Biochemist: The target is a DUF551 domain-containing protein from Alphaproteobacteria: MDRYPIATAPKDGLAIIVSHPDVGAFVMCWNPTATNHLFAPGQTGMWEAPDRSMTWKEGEDGPTEWSHLPA

The starting binder is an antibody Fv, numbered sequentially along each chain: VH: QVQLVQSGAEVKKPGSSVKVSCKASGYTFKDFIISWVRQAPGQGLEYLGIIHFKRDFLNYNEKFKGRVTITADKSTSTAYMELSSLRSEDTAVYYCARMTFHKSELLEKTDVWGQGTMVTVSS VL: DVVMTQSPLSLPVTLGQPASISCRSSQSVVDLDGNTRLYWFQQRPGQSPRRLIYKVSNRASGVPDRFSGSGSGTDFTLKISRVEAEDVGVYYCMQAVQFQLTFGQGTKLEIK

A model of the two together, with the target as the first chain:
């Protein structure tokens, strides 16, 4: 599975796999209106699972890599 | 000597909320995950959610989304789980635990569990 | 939801004899990073649970080598080669795919 730096990830709502070696790999989309008052107060936009069970903010502690969903 | 110490037992009425605390000691708060799991009397274990403080990551069990809120105070090394709109079937022991599920982390070799917090919901 | 089904639910064992607990998942428990996220926990009477086995077959710290895990696909097994009195308790399998943890019903191990 080819992996790419998170900085190149599509933020258009396309579902992709995002990952961090300390956390794991998850199917997420960029949601430009998602918020998390605990980790990113006053900011909008983050990775969100399609069923909204999960959020993961962008930045130093966020995902580091992405890949396409398997065909 | 990593320890997780939870707040004391609670008796609640239906429709109210409960907030359980989980204070970590013996390592830096940012280097671990806190998972929340409950166990009704005589029953099995049920997952509530996970907070990953180092990676600013939250995950909830869909069954409880909308009723469970997981928060933390990094300055006091304390995680919190709040369950709202309590019902009698929410009567359980609530555990916090450091659980990791990552191939690259040696921490998968150990878990640390809090002592449990009994929450009784009765009218 | 991934349903985890344990058998047996009650397991009386004579001291020194082997014990075997089965766990079946309703679907694959291989996560997107290739890890098989299948775990076993022990809960002794009156205590919090503790991890016994991580990722199918790896013993957690401090777990005696009489405990072993195995399995593939959707069928997994925990074995205790020689049951000791301290092994009394309830054993849970659990899957952690996508951090959506689900537990088996538990297997109560008793000395008869």
């Amino acid at each position: 599975m080819d992996r790419y730096p998170i900085a190149t990830a599509p933020k258009d709502g396309l579902a992709i796999i995002v990952s961090h070696p300390d956390v794991g790999a998850f199917v997420m989309c960029w949601n430009p209106t998602a918020t998390n008052h605990l980790f990113a107060p006053g900011q909008t936009g983050m990775w969100e699972a399609p069923d909204r069970s999960m959020t993961w903010k962008e930045g130093e502690d966020g995902p580091t890599e992405w890949s396409h969903l398997p065909a | 000597q990593v320890q997780l110490v939870q707040s004391g037992a609670e008796v609640k009425k239906p429709g109210s909320s409960v907030k359980v605390s989980c204070k970590a000691s013996g390592y830096t708060f940012k280097d671990f995950i806190i998972s929340w799991v409950r166990q009704a009397p005589g029953q099995g274990l049920e997952y509530l959610g996970i907070i990953h403080f180092k990676r600013d990551f939250l995950n909830y069990n869909e069954k409880f989304k909308g009723r469970v809120t997981i928060t933390a105070d990094k300055s006091t090394s304390t995680a919190y789980m709040e369950l709202s709109s309590l019902r009698s079937e929410d009567t359980a022991v609530y555990y916090c635990a450091r659980m990791t599920f990552h191939k690259s982390e040696l921490l998968e070799k150990t878990d640390v569990w809090g002592q449990g917090t009994m929450v009784t919901v009765s009218s | 939801d991934v349903v985890m089904t344990q058998s047996p639910l009650s397991l009386p064992v004579t001291l020194g004899q082997p014990a075997s607990i089965s766990c079946r998942s309703s679907q694959s428990v291989v996560d997107l990073d290739g890890n098989t996220r299948l775990y076993w926990f022990q809960q002794r009477p009156g205590q919090s649970p503790r991890r016994l086995i991580y990722k199918v077959s790896n013993r957690a710290s401090g777990v005696p080598d009489r405990f072993s895990g195995s399995g593939s696909g959707t069928d997994f097994t925990l074995k205790i080669s020689r049951v000791e009195a301290e092994d009394v308790g309830v054993y849970y399998c659990m899957q952690a795919v996508q951090f959506q943890l689900t537990f088996g019903q538990g297997t109560k191990l008793e000395i008869k």

Where do they meet?

Structural biologist: The target offers hydrophobic side chains on its strands (I17, V23, F26) and loops (F39, M54, W56), alongside acidic D22 and D61. The antibody approaches mainly through heavy-chain CDR-H2, with CDR-H3 and the light chain contributing. All structures and binding effects here are computed predictions, presumably reasonable but not measured.

Biochemist: The first variant has heavy-chain R55T, F57Y, N59T and H102M. The arginine forms salt bridges with target D22 and D61, the phenylalanine lies against V23, F26, M54 and W56, the asparagine touches M54, and the histidine hydrogen-bonds to the backbone from P21 to V23. Will the target be bound less tightly?

Structural biologist: No, about equally tightly in the prediction, so the start remains the parent sequence. Those salt bridges and hydrogen bonds disappear, and the tyrosine touches only target M54. The contacts don't explain why this costs so little.

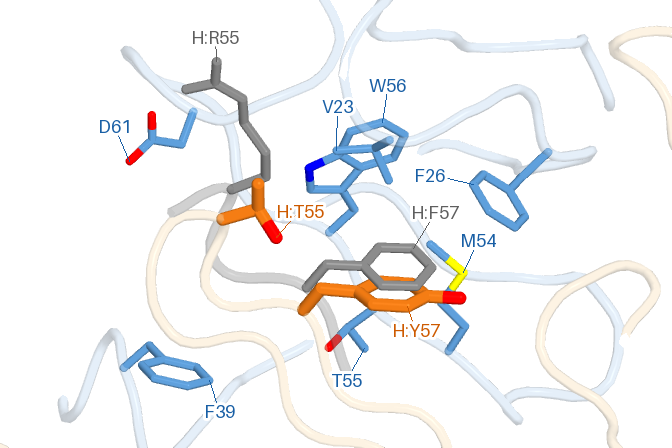
Heavy-chain R55T and F57Y near target V23, M54 and D61, with old side chains gray, new ones orange and target residues blue. Throughout, dashed lines are the polar contacts of just the one model drawn; the discussion ignores those that don't recur across predictions.

Biochemist: Take heavy-chain H52E and F57W with light-chain R37Y and Q98S. The histidine grazes target D22, the phenylalanine covers the hydrophobic patch, the arginine has no steady partner, and the glutamine bonds to the A25 backbone. Keep it or drop it?

Structural biologist: Drop it; predicted binding suffers, and no reliable pose emerges. Glutamate near target D22 may be repelled, though any of the four could be responsible.

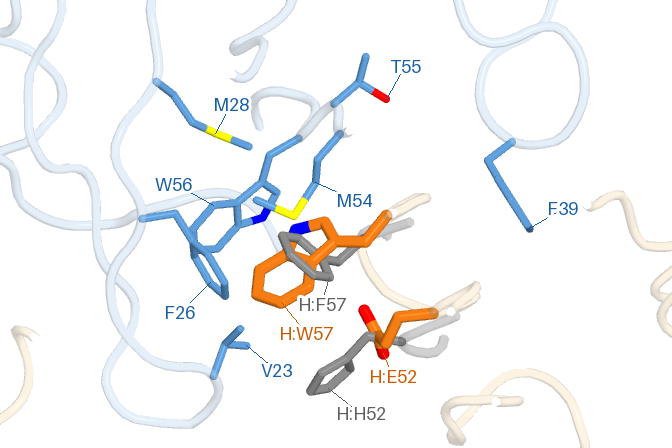
Heavy-chain F57W and H52E near target V23, F26 and F39.

Biochemist: Explain what heavy-chain R55H and D56S do. The arginine pairs with both target acids, while the aspartate pairs with target K57 but sits close to D61.

Structural biologist: They enhance predicted binding, and both enter the parent sequence. Histidine rests against target H20 and V23 and bonds to the D61 backbone, while serine makes a backbone hydrogen bond with K57. Removing a negative charge beside target D61 plausibly helps.

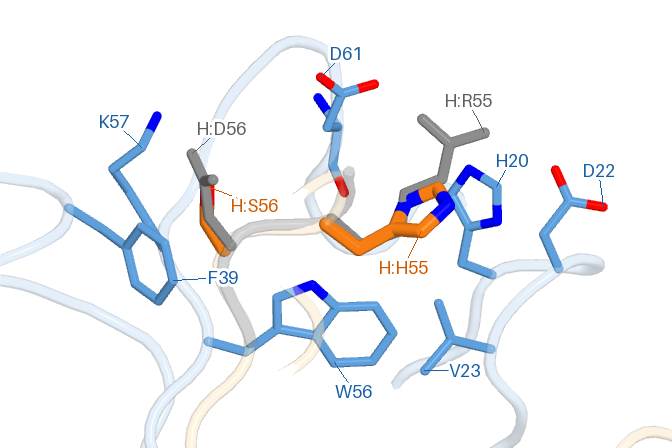
Heavy-chain R55H and D56S near target H20, K57 and D61.

Biochemist: Heavy-chain F53 touches target F39, and heavy-chain H55 touches H20, while light-chain L32 and Q98 meet target A25 and F26. Will binding loosen after heavy-chain F53M and H55K with light-chain L32V and Q98V?

Structural biologist: Yes, it is predicted to be far weaker, with no dependable placement. The shorter valines may fail to reach the target strand, but their effect isn't isolated.

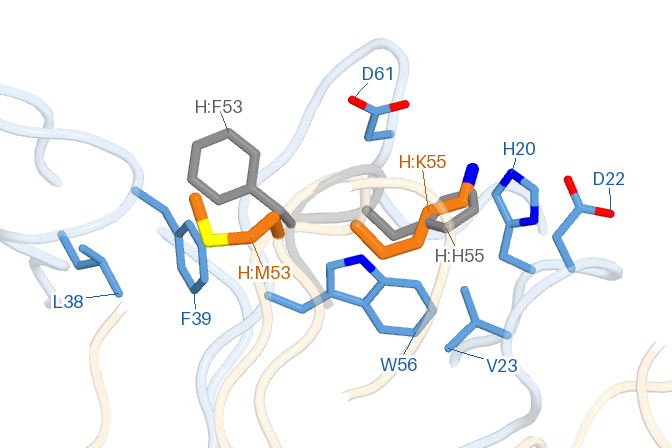
Heavy-chain H55K and F53M near target H20, D22 and F39.

Biochemist: Would you keep heavy-chain F53P, S56D, L58I and K103Y? The first three positions contact target F39, and the lysine skims P21.

Structural biologist: Drop them; modelled binding suffers badly and the pose is uncertain. Proline might distort CDR-H2, and aspartate could restore the repulsion from target D61.

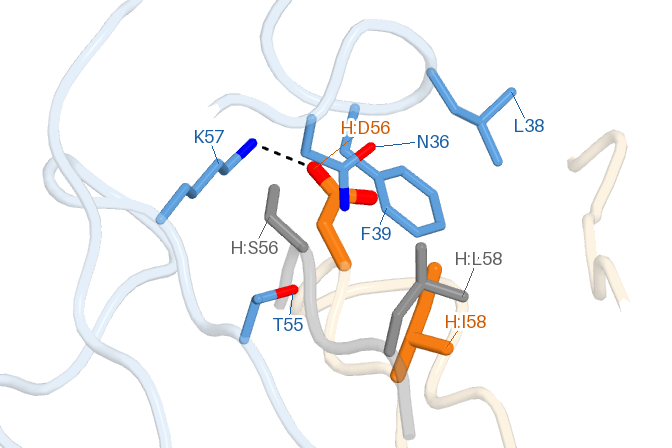
Heavy-chain L58I and S56D near target F39, T55 and K57.

Biochemist: Explain the effect of heavy-chain L58Y and N59T with light-chain L32T and F99L. In order, the old residues touch target F39, M54, the I17/A25/F26 cluster, and F26.

Structural biologist: They enhance computed binding, and all four are carried forward. Tyrosine spreads across target N36, L38 and F39, and the heavy-chain threonine meets M54. The light-chain threonine bonds to the target A25 backbone, while leucine stays on F26. This variant alone cannot assign the credit.

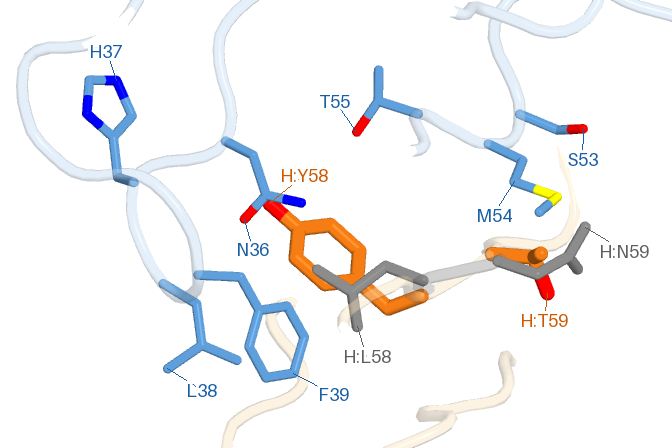
Heavy-chain L58Y and N59T near target N36, F39 and M54.

Biochemist: Will the target be held less tightly after heavy-chain I51Y, Y58W and T59V? The first two positions rest on target F39, the third on M54.

Structural biologist: Yes, far less tightly by prediction, and the antibody finds no convincing position. Two enlarged side chains may crowd target F39.

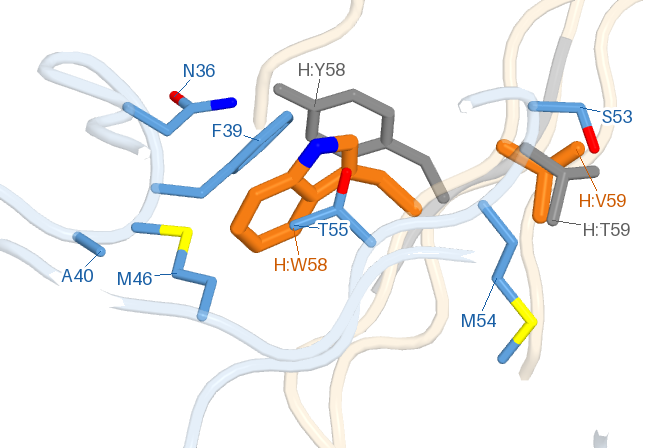
Heavy-chain Y58W and T59V near target N36, F39 and M54.

Biochemist: Heavy-chain H55R replaces the histidine lying against target H20 and V23. Keep or drop?

Structural biologist: Keep it; predicted binding improves, so it joins the parent sequence. Arginine regains the salt bridge with target D22 and the hydrogen bond to H20, and heavy-chain S56 now bonds to target D61. A long, positive side chain seems to suit this acidic edge, which suggests that heavy-chain D56S supplied the earlier gain.

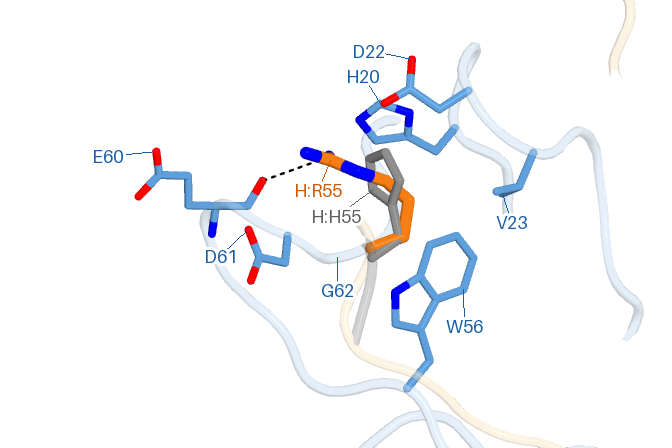
Heavy-chain H55R near target H20, D22 and D61.

Biochemist: What do heavy-chain T59N and L107Y do? The threonine sits against target M54, and the leucine has no stable contact.

Structural biologist: They greatly impair predicted binding. Asparagine only brushes target S53 and M54, tyrosine finds no steady partner, and heavy-chain H102 loses target D22. Looser packing at target M54 may unsettle other contacts.

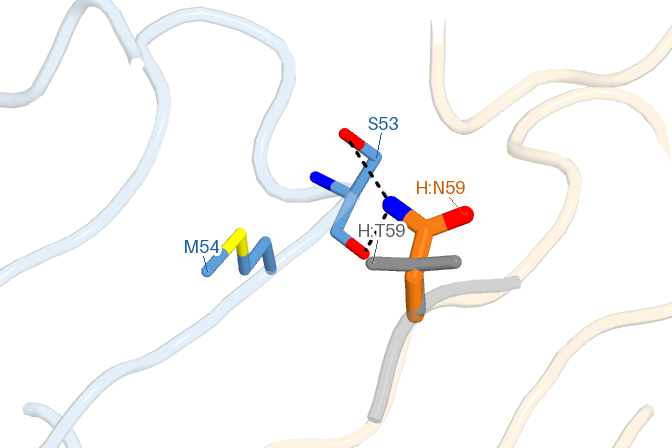
Heavy-chain T59N near target S53 and M54.

Biochemist: Will binding weaken with heavy-chain I51F, H52F, S56T and T59S? The present residues touch target L38 and F39, V23, F39 and D61, and M54, respectively.

Structural biologist: Yes, it is expected to weaken sharply. There is no trustworthy pose, so I can only suspect that adjacent phenylalanines overfill the space.

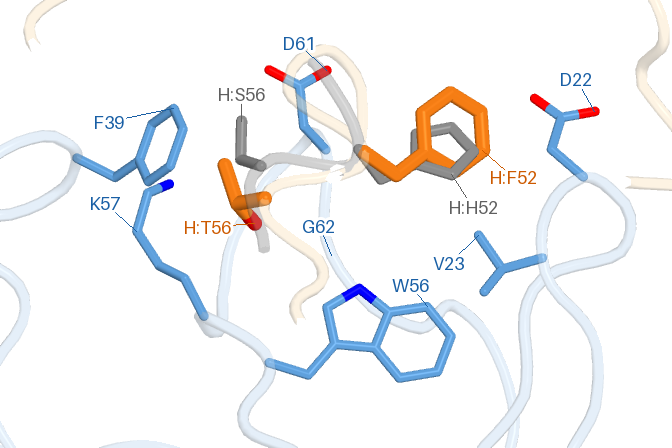
Heavy-chain S56T and H52F near target V23, F39 and D61.

Biochemist: Would you keep heavy-chain R55N, S56I, F57R and Y58Q? That stretch contacts target D22, D61, M54 and F39, in order.

Structural biologist: Drop them; computed binding suffers severely, leaving the placement unresolved. Losing a salt bridge while putting a charge into the hydrophobic patch is a likely cause.

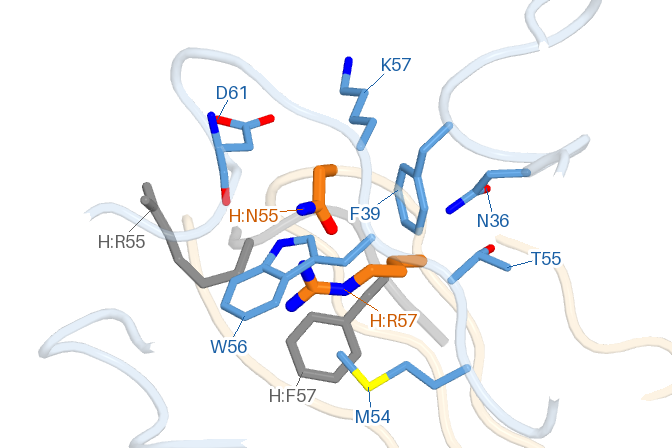
Heavy-chain R55N and F57R, overlaid on the parent sequence's pose, near target M54, W56 and D61.

Biochemist: Explain what heavy-chain T59N does alone, replacing the threonine against target M54.

Structural biologist: It greatly impairs predicted binding. Asparagine again only grazes target S53 and M54, and both antibody chains lose hydrogen bonds to the target backbone. Asparagine did reach target M54 in the starting design, but compact, branched threonine probably seats this interface better.

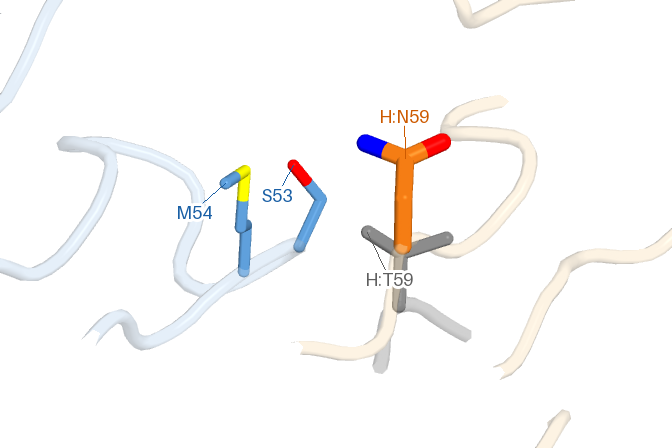
Heavy-chain T59N beside target S53 and M54.

Biochemist: Heavy-chain Y58L with light-chain T32L and L99F restores three starting residues. The outgoing ones touch the target's F39 loop, A25 and F26, respectively. Will the target be bound less tightly?

Structural biologist: No, more tightly in the prediction, and this becomes the parent sequence. Heavy-chain L58 makes only glancing contacts, but light-chain L32 covers target I17, A25 and F26, and light-chain F99 covers target V23 and F26. Fuller hydrophobic packing may explain it. The result also points to heavy-chain N59T as the useful member of the earlier quartet.

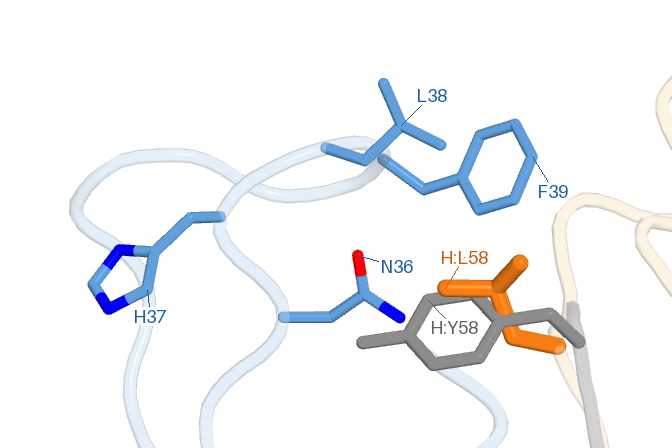
Heavy-chain Y58L near target N36, L38 and F39.

Biochemist: Heavy-chain F32L alters a CDR-H1 residue with no consistent target contact. Keep or drop?

Structural biologist: Either way; predicted binding hardly shifts, and the parent sequence stays. Leucine also lacks a steady partner. Heavy-chain K30 gains a salt bridge with target D61, without evident benefit.

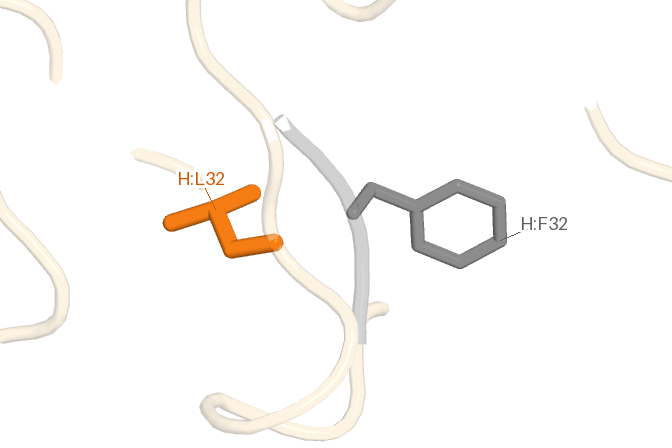
Heavy-chain F32L, with no target residue close enough to draw.

Biochemist: What do heavy-chain H52N, F57M and H102F do? The first histidine touches target V23, the phenylalanine covers V23, M54 and W56, and the second histidine now only skims D22.

Structural biologist: They leave modelled binding about unchanged and aren't carried forward. Methionine covers the same patch plus target F26, the new phenylalanine meets V23, and asparagine makes little contact. A flexible hydrophobic side chain can apparently stand in for the ring here.

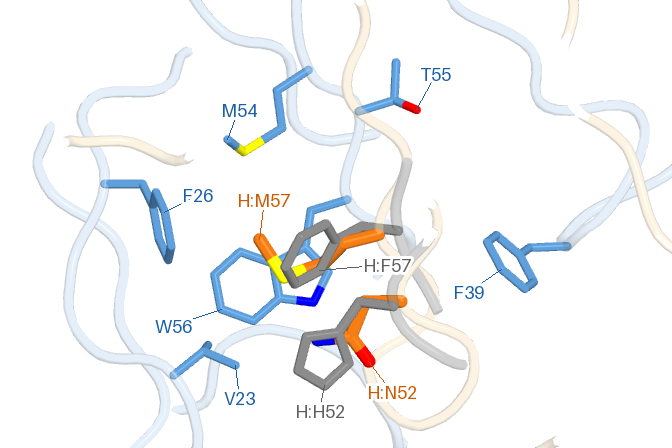
Heavy-chain F57M and H52N near target V23, F26, M54 and W56.

Biochemist: Will binding loosen after light-chain F99M, which replaces the ring against target V23 and F26?

Structural biologist: No, it is predicted to be about as tight, so the parent sequence stands. Methionine reaches both residues, suggesting that hydrophobic coverage matters more than aromaticity.

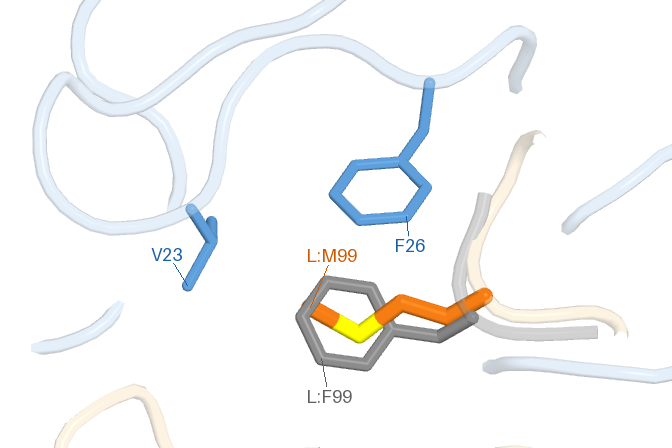
Light-chain F99M near target V23 and F26.

Biochemist: Would you keep heavy-chain R55Q, S56G and L58I? The arginine bonds to target H20 and D22, the serine bonds to D61, and the leucine brushes F39 and its surroundings.

Structural biologist: Drop them; predicted binding suffers greatly. Glutamine still touches target H20 and V23 but forms no salt bridge, glycine loses the D61 bond, and isoleucine rests on F39. The lost polar contacts and a floppier loop may both contribute.

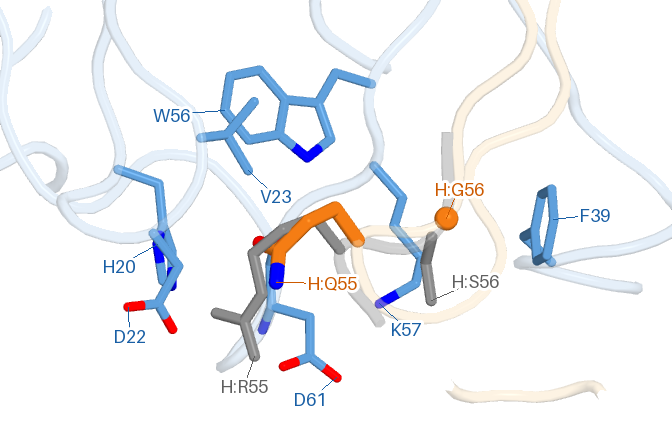
Heavy-chain R55Q and S56G near target H20, D22 and D61.

Biochemist: Explain heavy-chain L58I with light-chain Q100P. The leucine lightly touches target F39, and the glutamine just reaches S53.

Structural biologist: The pair impairs computed binding and is dropped. Isoleucine settles on target F39 and proline has no steady contact, while light-chain L32 and Q98 lose target F26. Proline may reshape CDR-L3, though neither replacement is isolated.

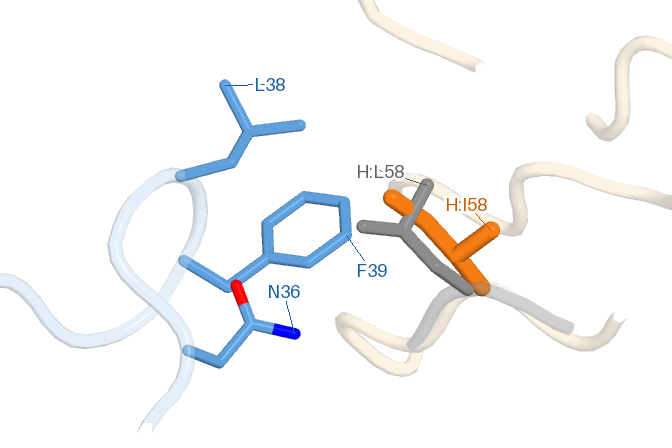
Heavy-chain L58I near target N36, L38 and F39.

Biochemist: Which design comes out best overall?

Structural biologist: The current parent sequence: VH: QVQLVQSGAEVKKPGSSVKVSCKASGYTFKDFIISWVRQAPGQGLEYLGIIHFKRSFLTYNEKFKGRVTITADKSTSTAYMELSSLRSEDTAVYYCARMTFHKSELLEKTDVWGQGTMVTVSS VL: DVVMTQSPLSLPVTLGQPASISCRSSQSVVDLDGNTRLYWFQQRPGQSPRRLIYKVSNRASGVPDRFSGSGSGTDFTLKISRVEAEDVGVYYCMQAVQFQLTFGQGTKLEIK

It differs from the start only by heavy-chain D56S and N59T, yet its predicted binding is far better, with a confidently modelled interface.

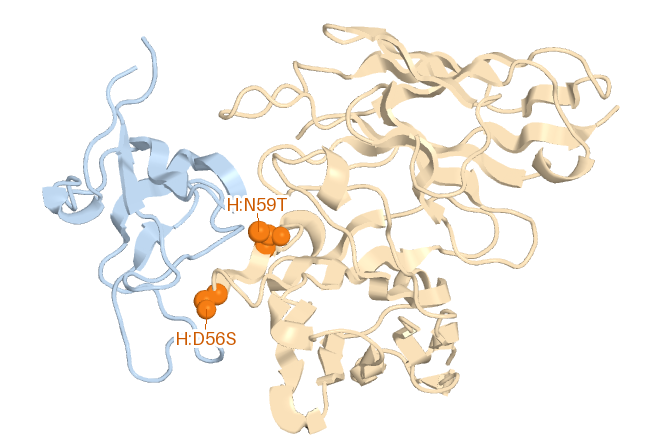
The whole final complex, target pale blue and binder pale orange, with side chains that differ from the start as orange spheres.

Biochemist: So what does this target want from a binder?

Structural biologist: The predictions favor a CDR-H2 that matches both the acidic edge and the hydrophobic patch. Single replacements support heavy-chain R55, reaching target H20 and D22, and heavy-chain T59, against target M54. Less directly, the variants support small, neutral serine at heavy-chain 56, bonding to target D61.

They also favor a hydrophobic side chain at heavy-chain 57 over target V23, M54 and W56. Around target F26, they favor leucine at light-chain 32, glutamine at light-chain 98 to bond with the strand's backbone, and phenylalanine or methionine at light-chain 99.

They argue against asparagine at heavy-chain 59. On the weaker evidence of combined replacements, they also discourage negative charge near target D22 or D61, bulky rings at heavy-chain 51, and proline in the contacting loops.